Redesigning an antibody against the sulfur carrier protein ThiS

The starting design is an antibody Fv, a pair of heavy and light variable domains, that sits across the strands and C-terminal tail of ThiS from Myxococcia. All structures and outcomes here come from computer prediction, not lab measurement.

The target sequence: MAITLNGLPHSLARGTSVAQLLVELQTPDFGAAVELNCTVVRKKDHAATELVAGDVVEIVHFVGGG

The starting design, numbered sequentially along each chain: VH: EVQLVESGGGLVQPGGSLRLSCAASGFNVRYFGMHWVRQAPGKGLEWVAAIIAKLGITYYADSVKGRFTISADTSKNTAYLQMNSLRAEDTAVYYCSREGYSPSSLVWGQGTLVTVSS VL: DIQMTQSPSSLSASVGDRVTITCRASQDISNYLAWYQQKPGKAPKLLIYSADKLQSGVPSRFSGSRSGTDFTLTISSLQPEDFATYYCQQLNSLPLTFGQGTKVEIK

In silico complex, binder last:
Amino acid sequence: MAITLNGLPHSLARGTSVAQLLVELQTPDFGAAVELNCTVVRKKDHAATELVAGDVVEIVHFVGGG
Amino acid sequence: EVQLVESGGGLVQPGGSLRLSCAASGFNVRYFGMHWVRQAPGKGLEWVAAIIAKLGITYYADSVKGRFTISADTSKNTAYLQMNSLRAEDTAVYYCSREGYSPSSLVWGQGTLVTVSS
Amino acid sequence: DIQMTQSPSSLSASVGDRVTITCRASQDISNYLAWYQQKPGKAPKLLIYSADKLQSGVPSRFSGSRSGTDFTLTISSLQPEDFATYYCQQLNSLPLTFGQGTKVEIK
């Protein structure tokens, strides 16, 4: 399935969660800011938030946030 | 493919100003930490400044605070370093760098030479 | 600020030698350490990311390891094209800091 990640097309397996996407990108759990369709996804919700085709995901990692 | 191309370097007198540009391709500068790192001739690498454009956050090395300003124009996918009150010790090759989704490494441009001399 | 103490500052070695370069961080940086190779007139080139992961396209004679705050770059069999200066860099916190570099000369 296709999403938009940081302004570019990105392909994911169906059923991929936000937490699984962060693992794929090697993004540390600490210091990552995640927005899904312009709404912040809190760290506690990463594993429970499943992505679907057409989702717009923005991920920013903070230097020094980890 | 990720690429960074610096431009704007040159010869400038002490006390002068210069603006460096870093044109990026293959990613959106809005979402990634963008850095300037410099290397004086025959010397090591020194971090200068960072910006996270989406968050509007900037950071500076103590050696350049008050004199240099990092910025980004996300519509042009370009980061900038405005250098004011230049000193001889600012003479260096200036590299633009991008931090990725993790703090695992930097991606580097080719560098642009700034020479501050009378 | 995190200080990166790199050693040695320079070394000379023969083709085929095993070369070891070390960096010590002044505090914990997890695995947020990169190793770069730099040849004269060129930008630094990434060799190792996340302390021990080999960058795509880099020869397998290069490897990295971590023990606590001690980090090691190893070249298992030095080649003529490995004449360069090597830098470690921490990416745990700002300011980003580098080791002072190790110049490797081929005898």
């Amino acid at each position: 399935m296709a999403i938009t990640l940081n302004g570019l097309p990105h392909s994911l397996a169906r059923g991929t969660s936000v937490a699984q996407l962060l693992v794929e990108l090697q993004t540390p759990d600490f210091g990552a800011a995640v927005e899904l369709n312009c709404t912040v996804v809190r760290k506690k919700d990463h594993a429970a938030t499943e992505l679907v085709a057409g989702d717009v995901v923005e991920i920013v990692h903070f230097v020094g946030g980890g | 493919e990720v690429q960074l191309v610096e431009s704007g370097g040159g010869l400038v007198q002490p006390g002068g100003s210069l603006r460096l540009s870093c044109a990026a391709s293959g990613f959106n500068v809005r979402y990634f930490g963008m850095h300037w790192v410099r290397q004086a001739p025959g010397k090591g690498l020194e971090w200068v400044a960072a910006i996270i454009a989406k968050l509007g956050i900037t950071y500076y090395a103590d050696s350049v605070k008050g004199r240099f300003t990092i910025s980004a124009d996300t519509s042009k996918n370009t980061a900038y370093l405005q250098m004011n009150s230049l000193r001889a010790e600012d003479t260096a090759v200036y590299y633009c760098s991008r931090e990725g989704y993790s703090p695992s490494s930097l991606v580097w441009g080719q560098g642009t030479l700034v020479t501050v001399s009378s | 600020d995190i200080q990166m103490t790199q050693s040695p500052s320079s070394l000379s070695a023969s083709v085929g030698d095993r070369v070891t370069i070390t960096c010590r961080a002044s505090q914990d940086i997890s695995n947020y350490l990169a190793w770069y190779q730099q040849k004269p007139g060129k930008a630094p080139k990434l060799l190792i990311y996340s302390a021990d992961k080999l960058q795509s396209g880099v020869p397998s004679r290069f490897s990295g390891s971590r023990s606590g705050t001690d980090f090691t770059l190893t070249i298992s069999s030095l080649q003529p094209e490995d004449f360069a200066t090597y830098y470690c860099q921490q990416l745990n916190s700002l300011p980003l800091t580098f080791g002072q570099g190790t110049k490797v000369e081929i005898k």

In CDR-H1, heavy Y31 and F32 rest on target N6. In CDR-H2, heavy K54 forms salt bridges with target E35 and E58, while heavy I52 and L55 cover a hydrophobic patch formed by target V60 and F62. From CDR-H3, heavy Y101 reaches target L5 and L25, and heavy P103 lies against target P28 and H61. Light Y32 and L94 meet target P28 and V63, respectively. Each candidate is built on the running best and compared with it.

Heavy Y31F with light S93K is predicted to strengthen binding. Without the hydroxyl, heavy F31 gives up a hydrogen bond to target E58 but still packs against it and target N6, so the ring may be the useful part. Light K93, in CDR-L3, only grazes target V63, while CDR-H2 gains contacts with target V60, F62 and G64. Neither swap can be credited alone, and the pair becomes the running best.

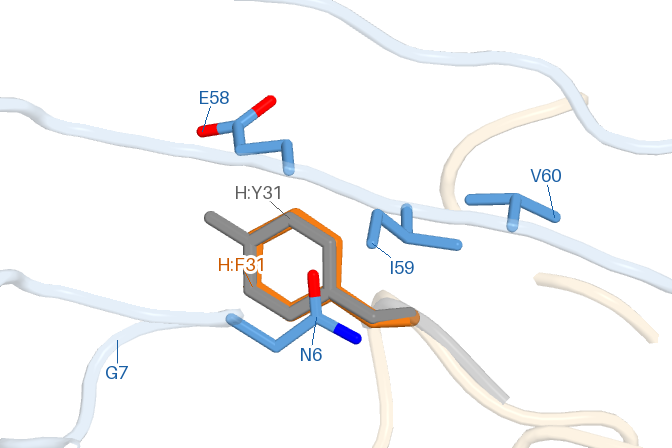
Heavy Y31F near target N6 and E58, with the old side chain gray, the new one orange and target residues blue. The close-ups each come from a single predicted structure, whose polar contacts are dashed; the text counts only contacts that most of the models share.

Heavy H35W/Y59M/Y101I with light L94Q brings a large predicted loss in affinity. Heavy I101 keeps the backbone hydrogen bond to target T27 but trades target L5 for I59. In CDR-H2, heavy M59 loses the tyrosine's hydrogen bond to the target G64 backbone. Polar light Q94 lets go of target F62 and V63, and heavy W35, in CDR-H1, finds no lasting contact. Thinner coverage of the target's tail may contribute.

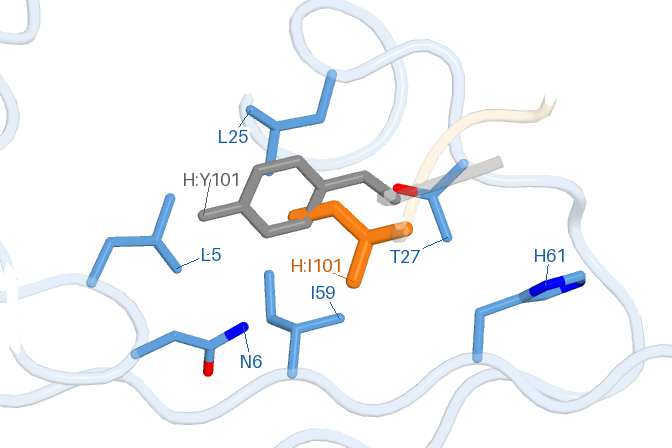
Heavy Y101I among target L5, L25, T27 and I59.

In the heavy I52L/L55Y variant, the binder's modelled hold is stronger. Heavy L52 still covers target V60 and F62, and heavy Y55 still lies on target V60, which gains heavy F31 as a neighbor and loses heavy K54. A broad ring may suit this hydrophobic strand, though the contacts change too little to say. Both swaps carry forward.

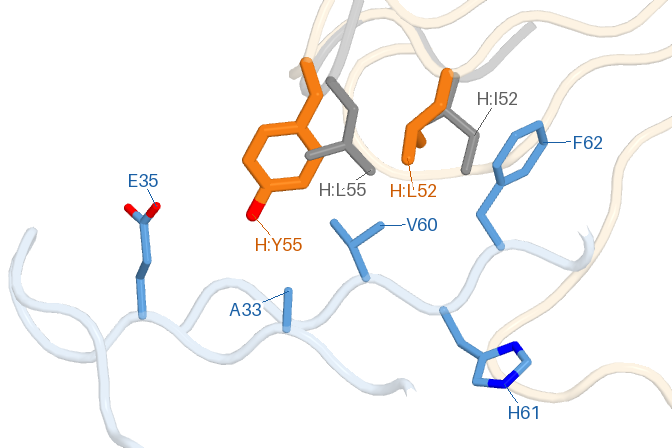
Heavy I52L/L55Y beside target V60 and F62.

Heavy S102N/L106T with light Y32I/N92Y is expected to strengthen the complex. In CDR-H3, heavy N102 hydrogen bonds to the target Q26 backbone, which the serine only brushed, while heavy position 106 stays clear of the target. In CDR-L1, light I32 moves off target P28 and onto target F30, joined by light Y92 from CDR-L3. Hydrophobic cover for that phenylalanine and the new hydrogen bond are both plausible contributors. This becomes the running best.

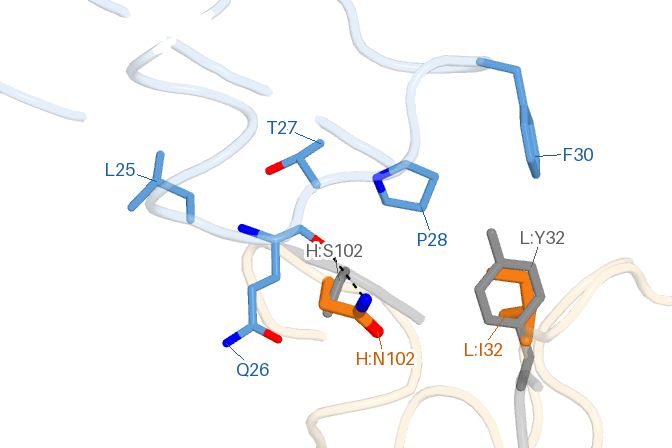
Heavy S102N and light Y32I along target Q26, P28 and F30.

Heavy F31L/H35A/N102T is predicted to weaken binding sharply. The swaps remove the ring on target N6 and E58, a histidine near the target's tail, and the amide bonded to target Q26. No reliable pose emerges, so their separate effects cannot be read, and the running best stands.

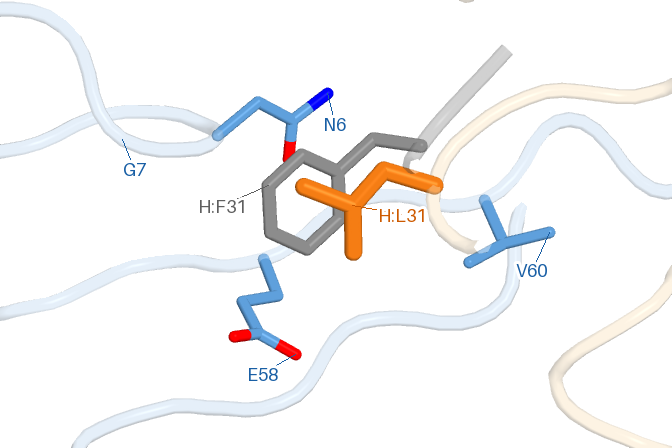
Heavy F31L near target N6 and E58.

For heavy F31R with light I32F, the calculation shows a large loss in affinity. An arginine might seem a natural partner for target E58, and a phenylalanine for target F30. Yet the model cannot place this variant with confidence, so any explanation, such as lost ring packing or crowding, is a guess.

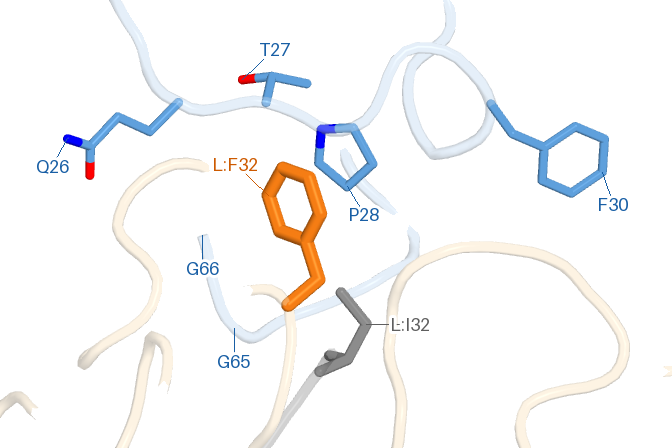
Light I32F near target P28 and F30.

With heavy Y55N/E99L, the computed hold is much weaker. Heavy Y55 had covered target V60, and heavy E99, in CDR-H3, had rested on target V63. A small polar asparagine is probably poor cover for a valine, but the binding pose is too uncertain to confirm it.

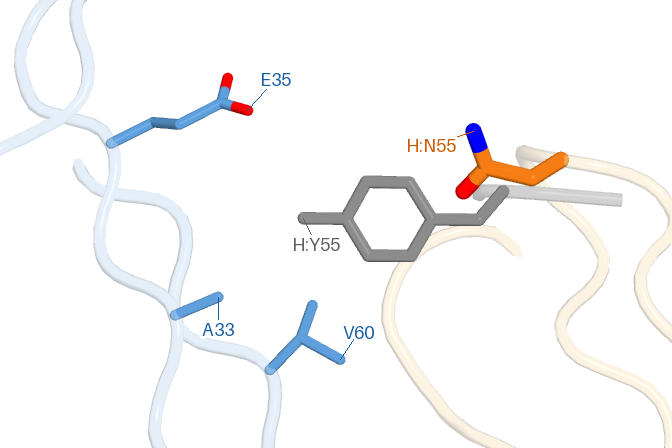
Heavy Y55N near target V60 and E35, with the variant laid onto the earlier design's pose.

Heavy N28K/Y101N/N102T with light Y49N is expected to weaken the complex greatly. Heavy N28, in CDR-H1, had hydrogen bonded to the target N6 backbone. Heavy N102 and the framework residue light Y49 had both bonded to target Q26, and heavy Y101 had spanned target L5, N6 and L25. With all these side chains replaced, the model settles on no convincing arrangement.

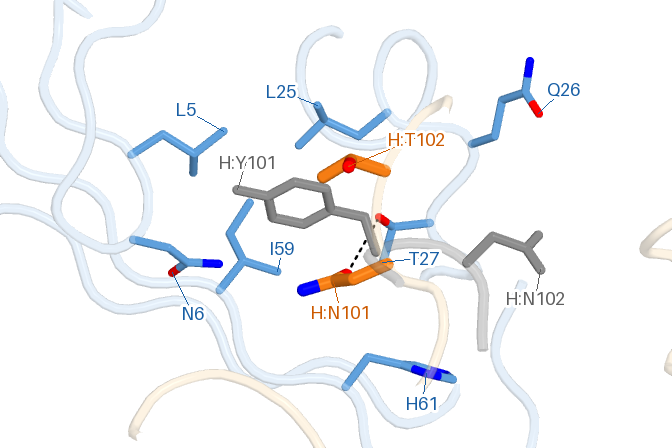
Heavy Y101N/N102T near target L5, L25, Q26 and T27.

Heavy K54R/Y55F/Y101H with light L94F is predicted to weaken binding severely. The swaps look conservative, keeping a positive charge for target E35 and E58, rings for target V60 and L25, and a hydrophobic group for target V63. Still, no dependable pose results. Keeping the chemical class may not be enough when several shapes change together.

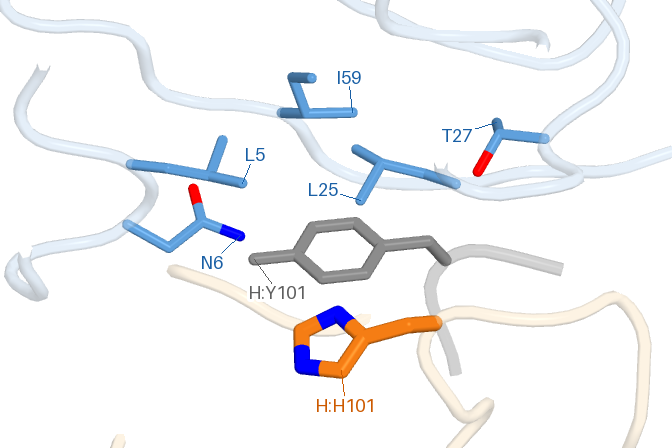
Heavy Y101H among target L5, N6 and L25.

Heavy N28Y/F32L/Y55N with light K93W gives a steep drop in predicted affinity. Heavy Y28 finds target G7 and L8, and light W93 finds target G64. But the hydrogen bond from heavy position 28 to target N6 is gone, heavy L32 hardly reaches target N6, and heavy N55 only skims target V60. New contacts at the edges apparently do not repay those losses.

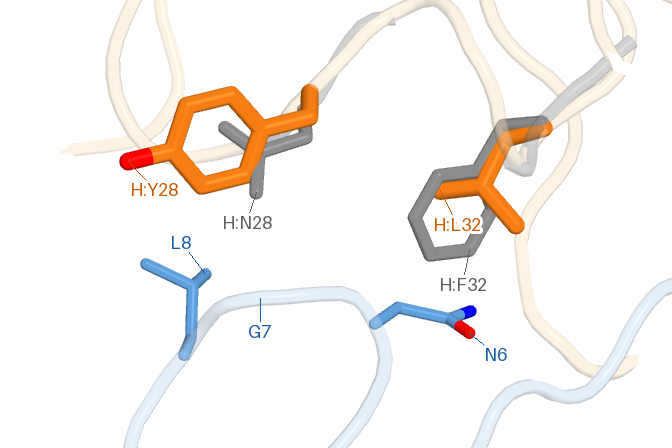
Heavy N28Y/F32L beside target N6, G7 and L8.

In the heavy F31Y/F32Y/G33A/K54R variant, the modelled hold is far weaker. Heavy Y31 and Y32 add hydrogen bonds to target E58 and N6, respectively, and heavy R54 keeps the salt bridges while reaching target V60. Heavy A33, in CDR-H1, grazes target V63, where the glycine grazed F62. These contacts do not explain the loss, a reminder that extra hydrogen bonds need not improve a design.

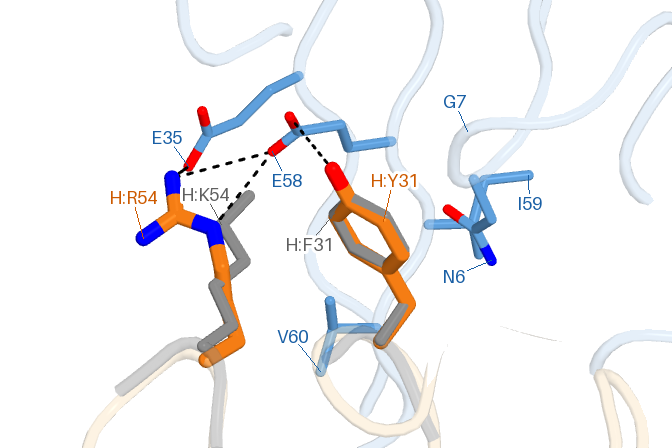
Heavy F31Y/K54R near target N6, E35, E58 and V60.

Heavy F32T/Y101R is expected to weaken the complex substantially. Both rings that these swaps remove had touched target N6, and the arginine puts a charge where the tyrosine met target L5 and L25. That looks like a poor match for leucines, though there is no trustworthy pose to check.

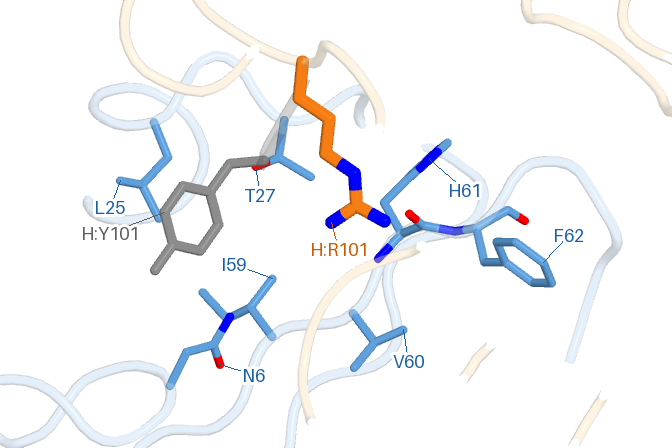
Heavy Y101R near target N6, L25 and T27, with the variant laid onto the earlier design's pose.

Heavy F32H/L52I is predicted to leave binding about as it is. Heavy H32 exchanges packing on target N6 for a hydrogen bond to it, and heavy I52 shifts from target V60 and F62 to F62 and V63. Either both swaps are tolerated or their effects cancel. The running best stays.

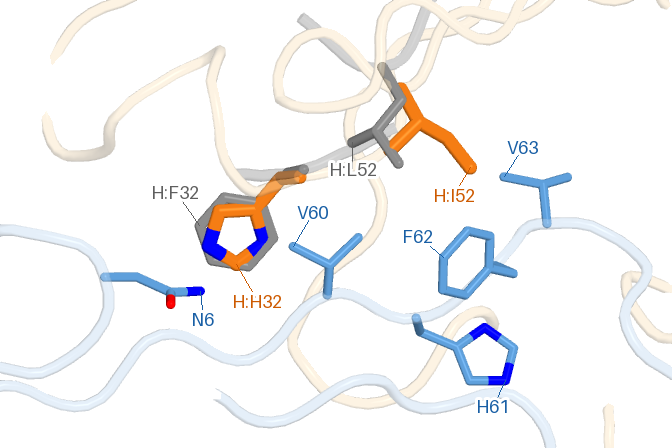
Heavy L52I/F32H near target N6, F62 and V63.

Heavy G33A/L52I with light S30N yields a predicted gain in affinity. In CDR-L1, light N30 packs against target F30, which the serine only brushed. Heavy A33 grazes target V63, heavy I52 and H35 pack on it, heavy Y55 extends to target F62, and light Y92 reaches target G66. Some older contacts with target F62 and V63 disappear, so the gain may reflect a reseated tail as well as better cover for target F30. All three swaps carry forward.

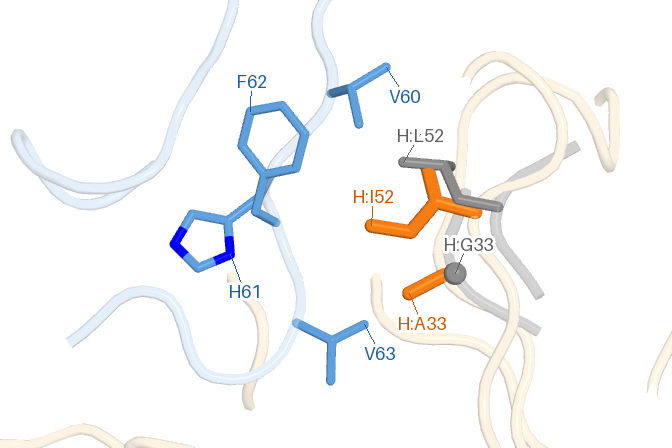
Heavy L52I/G33A beside target V60, F62 and V63.

With heavy K54R and light Y92L, the computed hold is much weaker. Heavy R54 preserves the salt bridges to target E35 and E58. Light L92, however, scarcely reaches target F30 and loses both the packing and the backbone hydrogen bond at target G66. Heavy N102 also loses its bond to target Q26. The missing ring is a likely cause, but arginine at heavy 54 has accompanied a large predicted loss each time it has appeared.

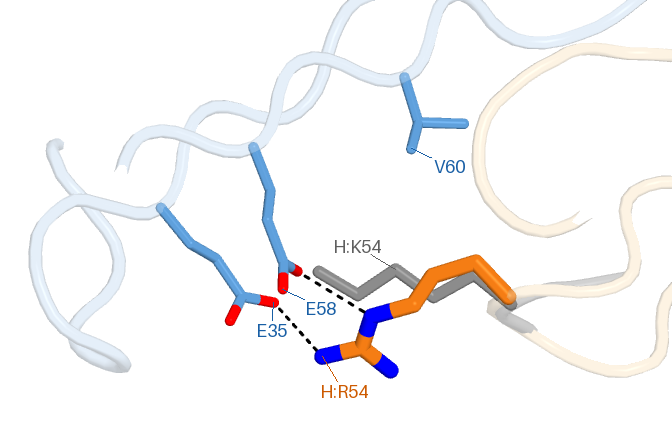
Heavy K54R beside target E35, E58 and V60.

Heavy E99Y with light Y92L is expected to weaken the complex markedly. Heavy Y99 packs on target V63, which the glutamate now only brushes in the running best. Light L92 manages to pack on target F30 this time but again loses target G66, and heavy N28 loses its bond to target N6. The repeated loss at the tip of the tail suggests that leucine cannot do the tyrosine's whole job.

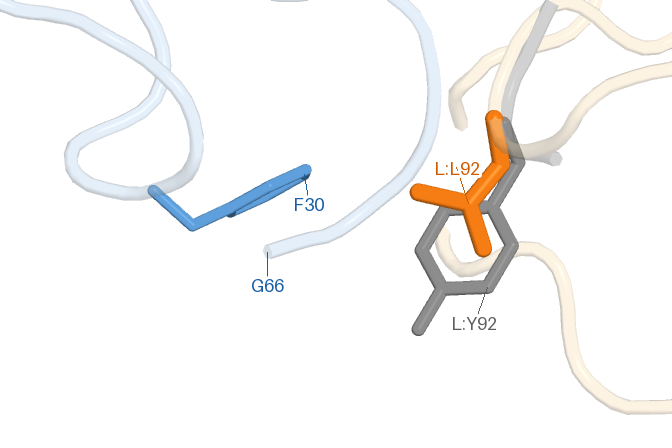
Light Y92L near target F30 and G66.

Heavy N102S with light Y92N is predicted to weaken binding, though less drastically. Both swaps restore starting residues. Heavy S102 still touches target Q26 but lacks the hydrogen bond, and light N92 leaves target F30 and G66, merely skimming target G64 and G65. The result supports keeping the asparagine and tyrosine together, without ranking them.

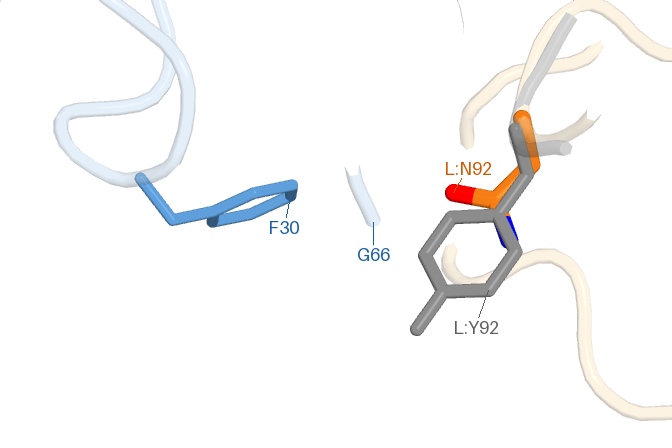
Light Y92N near target F30 and G66.

Heavy A50V/Y101L produces a large computed loss in affinity. In CDR-H2, heavy V50 loses the alanine's contact with target V63 despite being bigger. Heavy L101 keeps the backbone bond to target T27 but leaves target L5, N6 and L25 for I59, and heavy N28 and F32 also lose their contacts with target N6. As with isoleucine earlier, a branched side chain seems unable to match the tyrosine's reach.

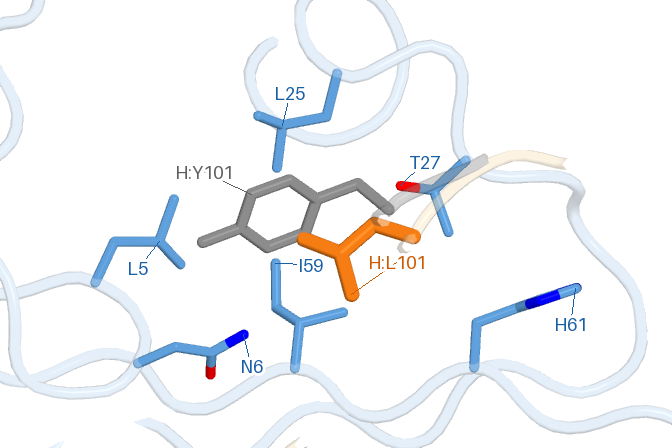
Heavy Y101L among target L5, N6, L25 and I59.

The overall best is the candidate that added heavy G33A/L52I and light S30N. It has a confidently modelled interface and is predicted to bind far better than the start. With heavy position 52 back at isoleucine, its net swaps are heavy Y31F/G33A/L55Y/S102N/L106T and light S30N/Y32I/N92Y/S93K.

The final design: VH: EVQLVESGGGLVQPGGSLRLSCAASGFNVRFFAMHWVRQAPGKGLEWVAAIIAKYGITYYADSVKGRFTISADTSKNTAYLQMNSLRAEDTAVYYCSREGYNPSSTVWGQGTLVTVSS VL: DIQMTQSPSSLSASVGDRVTITCRASQDINNILAWYQQKPGKAPKLLIYSADKLQSGVPSRFSGSRSGTDFTLTISSLQPEDFATYYCQQLYKLPLTFGQGTKVEIK

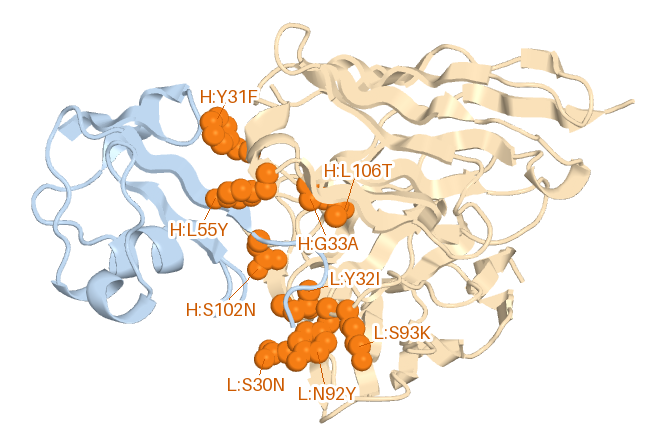
The whole final complex, with the target pale blue, the binder pale orange and side chains that differ from the start shown as orange spheres.

Because the swaps always came in groups, what this target wants has to be inferred from patterns. The predictions favor tyrosine at heavy 101, spanning target L5, N6 and L25, and tyrosine at light 92, bridging target F30 and G66 with light N30 and I32 nearby. They favor asparagines at heavy 28 and 102 for the backbones of target N6 and Q26, light Y49 also bonding to target Q26, and lysine at heavy 54 for target E35 and E58. Phenylalanines at heavy 31 and 32 suit the surface around target N6, though histidine may serve at 32. Target V60, F62 and V63 call for hydrophobic cover from heavy A50, I52, Y55 and Y59 and light L94.

The predictions argue against replacing the tyrosines at heavy 55, heavy 101 or light 92, against arginine at heavy 54, and against giving up established packing for extra hydrogen bonds or contacts at the edge of the site.